Side-chain changes in a minibinder against a DnaA domain protein

The target was the chromosomal replication initiator DnaA C-terminal domain-containing protein from Chloracidobacterium sp.

Target sequence: MLLLPFDADLLLNVIEQVFEMERENFFGSGKNKRIITAKEVFILIGKESGATITEMSRIVGLDQSNAGRRFDAARQKCKTDPEFESTWKKVQEQYKQRIALSHV

Starting binder sequence: MPKKLSPEERLALELNLRELEARAEYLRRNAAKGVPRAGKHAKQYERAQNIFYEQYMARIAEARRILAAN

Modelled complex:
């Protein structure tokens, strides 16, 4: 409790709102760019929050190597893709706000 | 918990616990409704929801332990 654990359900709620995406569609085909971006943002923030790639892979439905590649790609996109960076920061800010309200 | 909670910290933890309990109950009720969400990704959806539920239950147990110790 004193260390705030990664709240995967809350993060996904924020992603649903920012991406205007139904939760079941988040788990959809990996070829859909919008879903891929959503999973990348999820994995990036999850790792930032202390979750492992293994934990992230189990949630988003990728094997560990693919989840690792999505994480690496997301890190590069934060540096090279302004739209991705803007979306990532929006989700990150809303998630951090929500998680802070659930922690002393 | 290595140190005693202030009154403000205790109140915040109690409020957080109530929120965690509400979220866990919501997920439990959704699981009880069954699998009306047909589709090729239904299993991954259900697996993820179960992971979320277990995470909430672990946090609830920890919060209850801390409150009982203070």
């Amino acid at each position: 409790m004193l260390l705030l654990p990664f709240d995967a359900d809350l993060l996904l709620n924020v992603i649903e709102q920012v991406f205007e995406m139904e939760r079941e569609n988040f788990f959809g085909s990996g070829k859909n760019k919008r879903i891929i971006t959503a999973k990348e943002v999820f994995i990036l923030i999850g790792k930032e929050s202390g979750a492992t790639i293994t934990e992230m892979s189990r949630i988003v439905g990728l094997d560990q190597s693919n989840a690792g590649r999505r994480f690496d790609a997301a890190r590069q996109k934060c540096k090279t893709d302004p739209e991705f960076e803007s979306t990532w920061k929006k989700v990150q800010e809303q998630y951090k706000q929500r998680i802070a309200l659930s922690h002393v | 918990m290595p140190k005693k909670l202030s009154p403000e910290e205790r109140l915040a933890l109690e409020l957080n616990l109530r929120e965690l309990e509400a979220r866990a109950e919501y997920l439990r009720r959704n699981a009880a409704k069954g699998v009306p969400r047909a589709g090729k990704h239904a299993k991954q959806y259900e697996r993820a929801q179960n992971i979320f539920y277990e995470q909430y239950m672990a946090r609830i147990a920890e919060a209850r332990r801390i409150l009982a110790a203070n």

All structures and binding outcomes described here were predicted by computation, and none was measured in an experiment.

Trial 1. The starting binder received A12F, Q44Y and Y45R. Its A12 had grazed target V104, and its Y45 had rested against target R23, E24 and F27. Binder Q44 had lain against target F27, V60 and G61 while hydrogen bonding to the target backbone at R58 and I59. Under these mutations, the interface was predicted to become far weaker, and the starting design was kept. The variant could not be placed reliably on the target. Losing the glutamine's hydrogen bonds or the tyrosine's packing could explain this, but no mutation was tested alone.

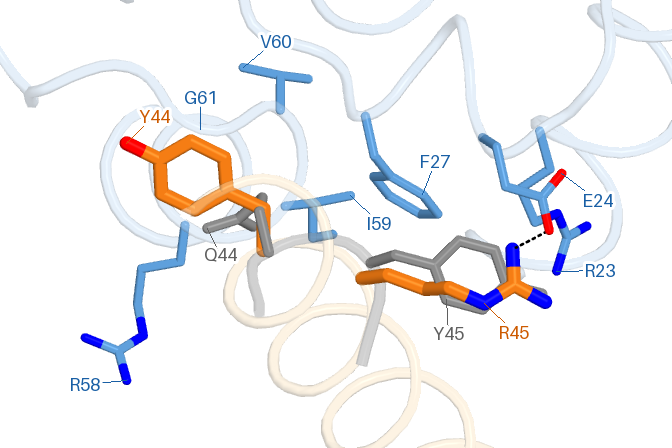
Binder mutations Q44Y and Y45R near target R23, E24, F27 and R58 to G61, with old side chains in gray, new ones in orange and target residues in blue. Dashes in these pictures mark polar contacts in a single prediction; the discussion ignores those that don't recur across predictions.

Trial 2. Y56E replaced a tyrosine in the binder's second helix that had touched and hydrogen bonded to target D7 and D9. The mutation made predicted binding far weaker and was discarded. The glutamate sat close to the like charge of target D7, and new contacts elsewhere, including a salt bridge from binder R23 to target D9, did not compensate. Exchanging a hydrogen bond donor for a carboxylate probably turned attraction to this acidic patch into repulsion.

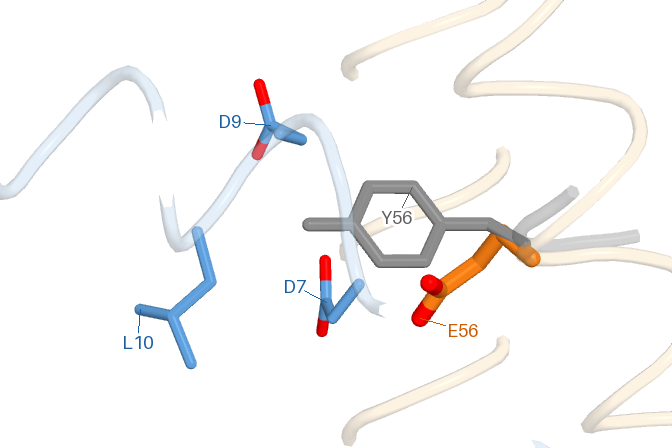
Binder mutation Y56E with target D7, D9 and L10.

Trial 3. E9Q, E19A and H41N were made together. Binder E9 and E19, in the first helix, had no lasting target contact, whereas the loop residue H41 had touched target F27 and G28 and hydrogen bonded to the F27 backbone. The variant was predicted to bind the target better and became the best design so far, carrying all three mutations forward. N41 still touched target F27, and binder A38 now met target E24. Binder R23 moved its salt bridge from target D7 to D9, also approaching the target's own R23. A smaller loop residue or the removal of negative charge may have helped, although their effects could not be separated.

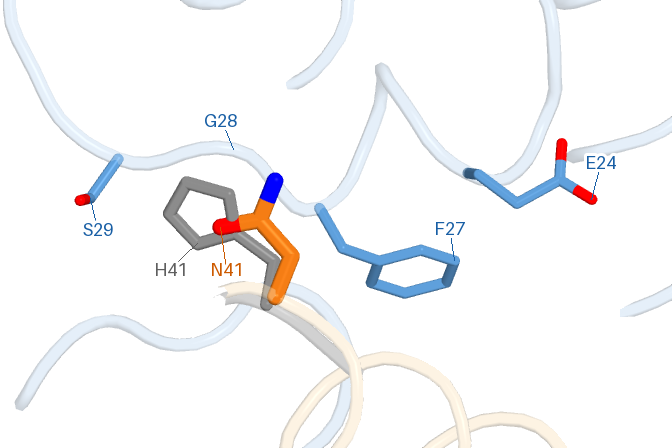
Binder mutation H41N with target E24, F27, G28 and S29.

Trial 4. N41Y put an aromatic ring in place of the binder asparagine that touched target F27. Predicted affinity declined from that of the best design so far, so N41 stayed. The tyrosine spread across target F27, G28 and S29 and hydrogen bonded to the S29 backbone, but binder A38 lost touch with target E24. A bulky ring here may make its own contacts at the expense of the fit nearby.

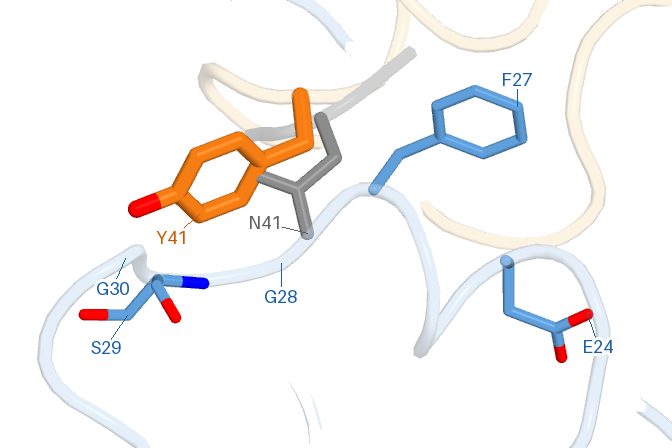
Binder mutation N41Y with target E24 and F27 to G30.

Trial 5. E62Q neutralized a residue of the binder's second helix that had no persistent target contact. The computed affinity roughly equaled that of the best design so far, and the mutation was not adopted. The glutamine found no steady partner either, suggesting that this charge mattered little.

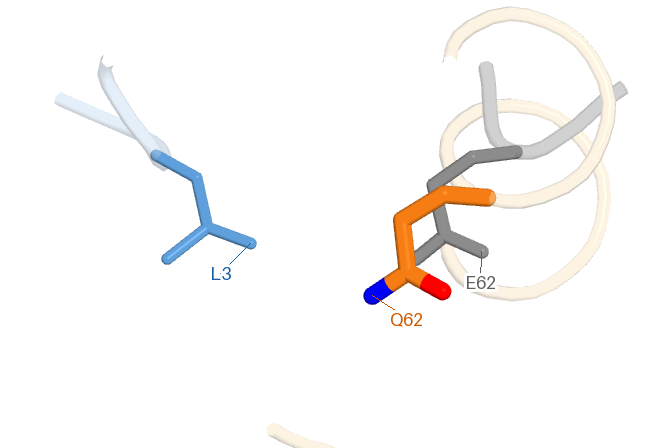
Binder mutation E62Q with target L3.

Trial 6. The binder received L13N, A38H and F52V. Its L13 had brushed target V104, its A38 had touched target E24, and its F52 had nestled among target A8, D9, L12 and I59. With these mutations, the modelled interface became far weaker, and none was kept. No dependable binding arrangement emerged. Valine was probably too short to cover the largely hydrophobic patch beneath the phenylalanine, though crowding by the histidine could also have contributed.

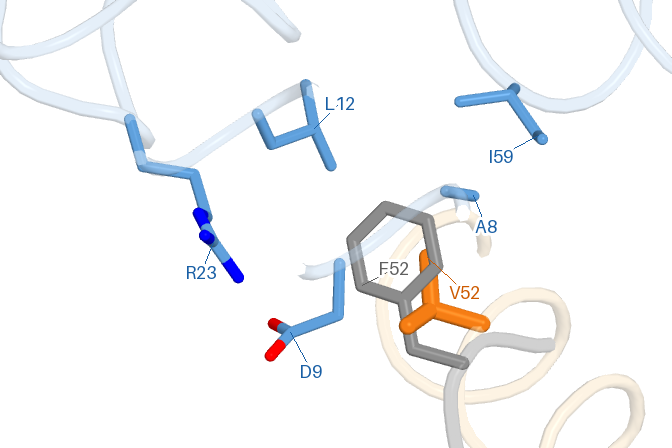
Binder mutation F52V with target A8, D9, L12, R23 and I59.

Trial 7. A38V, Q44D and R59L altered binder residues that had, respectively, touched target E24, hydrogen bonded to the target backbone at R58 and I59, and formed a salt bridge with target D7. Together they made predicted binding much weaker and were dropped. The binder shifted: V38 had no steady contact, D44 touched only target G61, and L59 met target L3. Aspartate is shorter than glutamine and lacks its amide donor, while leucine cannot pair with an acid, so lost polar interactions were a likely cause.

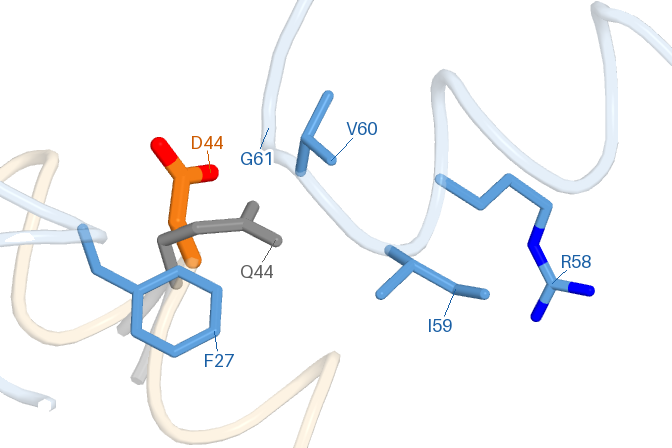
Binder mutation Q44D with target F27 and R58 to G61.

Trial 8. Y45D alone replaced the tyrosine of the binder's second helix that lay across target R23, E24 and F27. The variant was predicted to bind far worse, and Y45 was retained. The aspartate reached only target F27. Binder A38 also parted from target E24, and binder Q49 lost its hydrogen bond to target R23. The large ring apparently supported neighboring contacts as well as its own, and a negative charge near target E24 may have added to the cost.

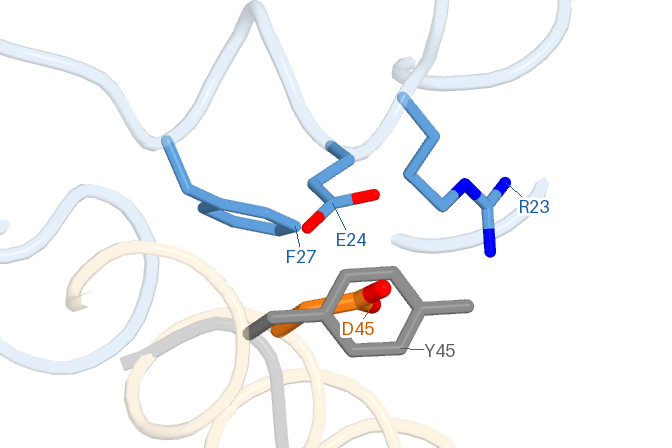
Binder mutation Y45D with target R23, E24 and F27.

Trial 9. R23L, Y45Q and A48T were combined. Binder R23 had paired with target D9 while lying near the like charge of target R23. Binder Y45 had covered target R23, E24 and F27, and binder A48 had also rested on F27. Predicted affinity fell steeply from that of the best design so far, which stood unchanged. The variant's position on the target was uncertain. Removing the tyrosine was a plausible cause, given trial 8, but losing the salt bridge or placing a branched threonine against target F27 might also have mattered.

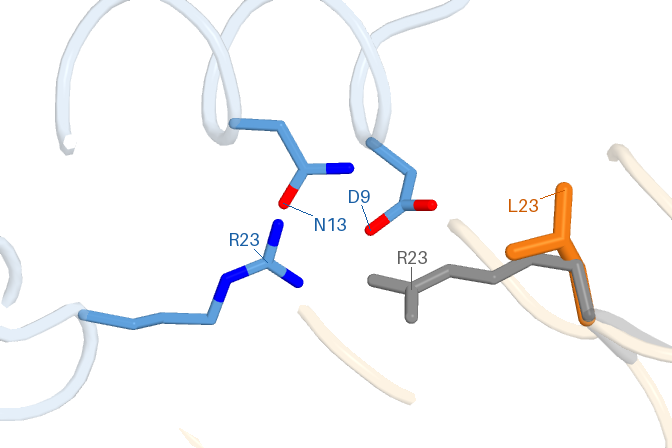
Binder mutation R23L, with the variant overlaid on the earlier design's pose, beside target D9, N13 and R23.

Trial 10. The binder received Q9F, R37K and R47P. Its Q9 had no regular partner, its R37 had formed a salt bridge with target E22, and its R47 had sat near the positive charge of target R58. The expected affinity trailed far behind that of the best design so far, and the set was discarded. There was no reliable complex from which to read contacts. Proline lacks the backbone hydrogen bond donor a helix needs, so R47P may have distorted the second helix, although it was not tested alone.

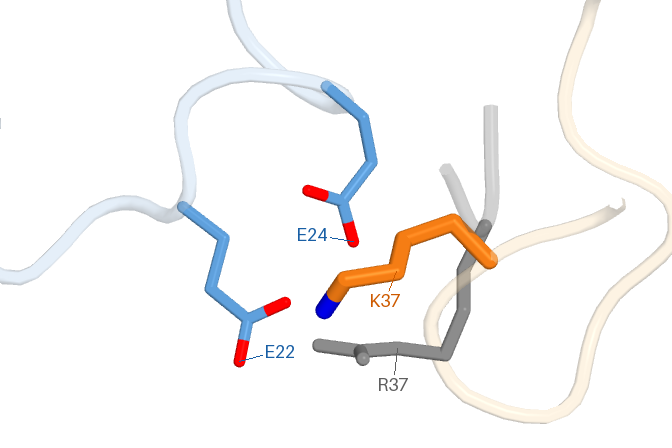
Binder mutation R37K with target E22 and E24.

Trial 11. L13H, Y45N and Q55S were made together. Binder L13 had only skimmed target V104, as binder Q55 had target F6 and A8, while Y45 had covered target R23, E24 and F27. Under these mutations, the predicted interface became weaker, and they were not kept. H13 settled against target V104, S55 had no steady contact, and N45 touched only target F27. Binder A38 again lost target E24. The resemblance to Y45D suggested that even a neutral side chain of this size could not replace the ring.

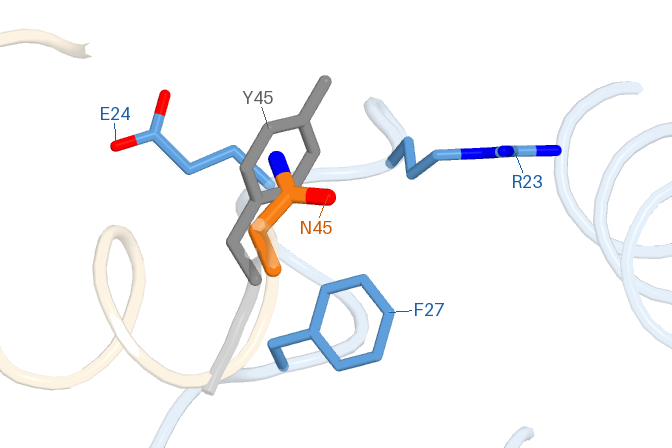
Binder mutation Y45N with target R23, E24 and F27.

Trial 12. I51Y, F52N and R59P all fell in the binder's second helix. I51 had leaned on target R58 and I59, F52 had contacted target A8, D9, L12 and I59, and R59 had paired with target D7. The mutations made computed binding far weaker and were rejected. The binder could not be positioned with confidence. A polar residue on a hydrophobic patch, extra bulk beside it and a helical proline in place of a salt bridge were all possible causes.

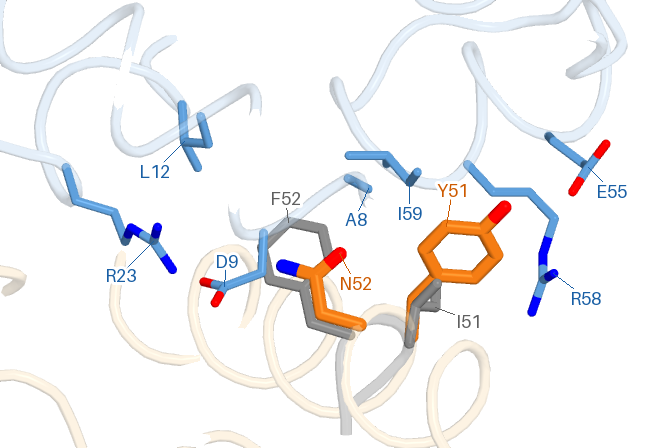
Binder mutations F52N and I51Y, with the variant overlaid on the earlier design's pose, near target A8, D9, L12, R58 and I59.

Trial 13. P36R replaced a proline in the binder's first helix that had no sustained target contact. The variant was predicted to bind better and became the best design so far. The arginine made no steady contact either, although binder A48 gained packing against target I59. Direct contacts did not explain the gain. A less constrained backbone, or added positive charge in the vicinity of target E22 and E24, may have been responsible.

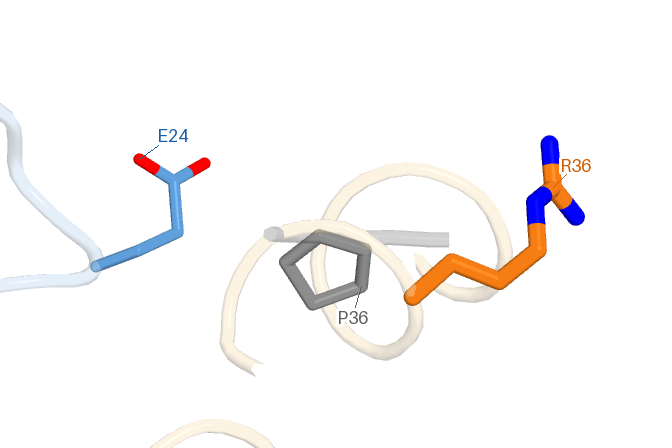
Binder mutation P36R with target E24.

Trial 14. K3P, L15R and R37K were added to the binder now carrying R36. Its K3 and L15 had no stable target contacts, while R37 formed salt bridges with target E22 and E24 and lay against E24. Predicted affinity showed no real departure from the best design so far, which was retained. P3 grazed target L2, R15 found no steady partner, and K37 kept the bridge to target E22 and the packing on E24. Lysine apparently preserved enough of the attraction to these acids.

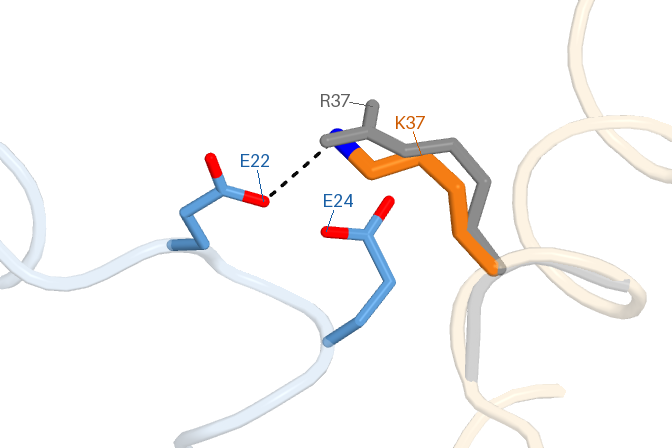
Binder mutation R37K beside target E22 and E24.

Trial 15. A12K lengthened a residue of the binder's first helix that had made only glancing contact with target V104. The modelled affinity about matched that of the best design so far, and A12 stayed. The lysine rested more fully on V104, but contact with this terminal target residue seemed to be worth little.

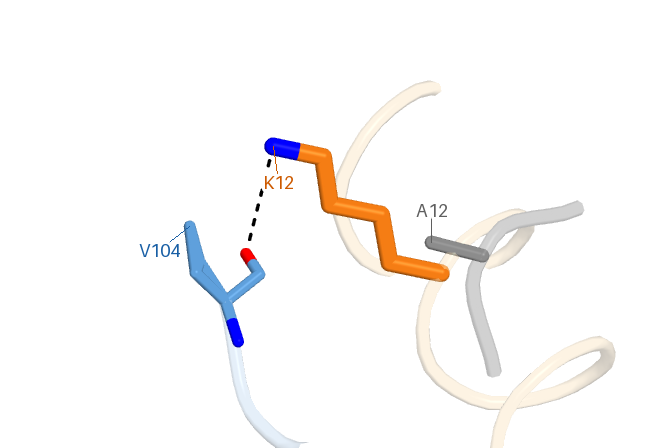
Binder mutation A12K with target V104.

Trial 16. R37K was made alone, replacing the binder arginine that paired with target E22 and E24. The predicted interface became neither appreciably stronger nor weaker, and R37 was kept. Lysine maintained the salt bridges and the packing on target E24, suggesting that either positive side chain served. It also made R37K an unlikely cause of the loss in trial 10.

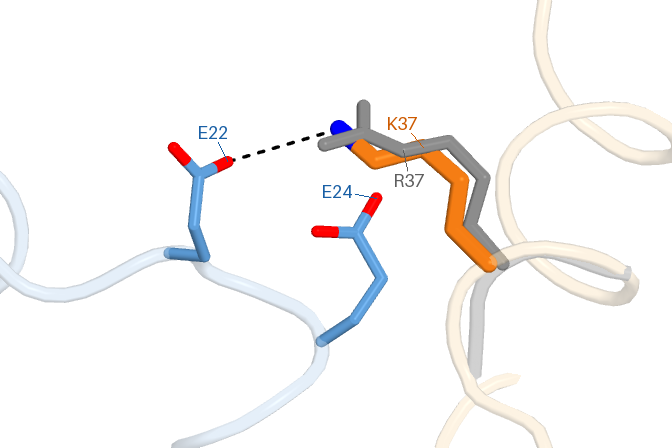
Binder mutation R37K shown with target E22 and E24.

The best design overall came from trial 13. It carried E9Q, E19A, P36R and H41N, had a confidently modelled interface, and was predicted to bind better than the starting design.

Final binder sequence: MPKKLSPEQRLALELNLRALEARAEYLRRNAAKGVRRAGKNAKQYERAQNIFYEQYMARIAEARRILAAN

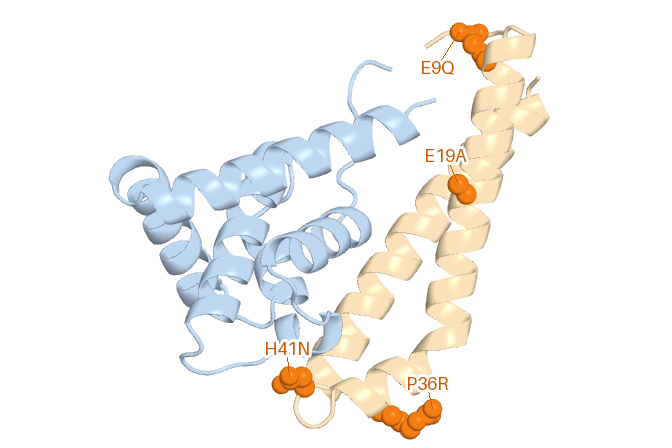
The whole final complex, with the target in pale blue, the binder in pale orange and side chains that differ from the start as orange spheres.

Against this target, the predictions favored an interface carried mainly by the binder's second helix. The clearest evidence supported a large ring at Y45, across target R23, E24 and F27, and a hydrogen bonding tyrosine at Y56, beside target D7 and D9. Contacts and combined mutations also pointed to an amide at binder Q44 for the target backbone, and to hydrophobic binder residues A48, I51 and F52 around target I59, with F52 also reaching target A8 and L12. Positive side chains at binder positions 23, 59 and 37 complemented target D9, D7 and the E22 and E24 pair, respectively, and compact asparagine was preferred to tyrosine at binder position 41. The predictions argued against acids at binder positions 45 and 56 and, less directly, against shortening Q44 or F52 or placing proline in the second helix.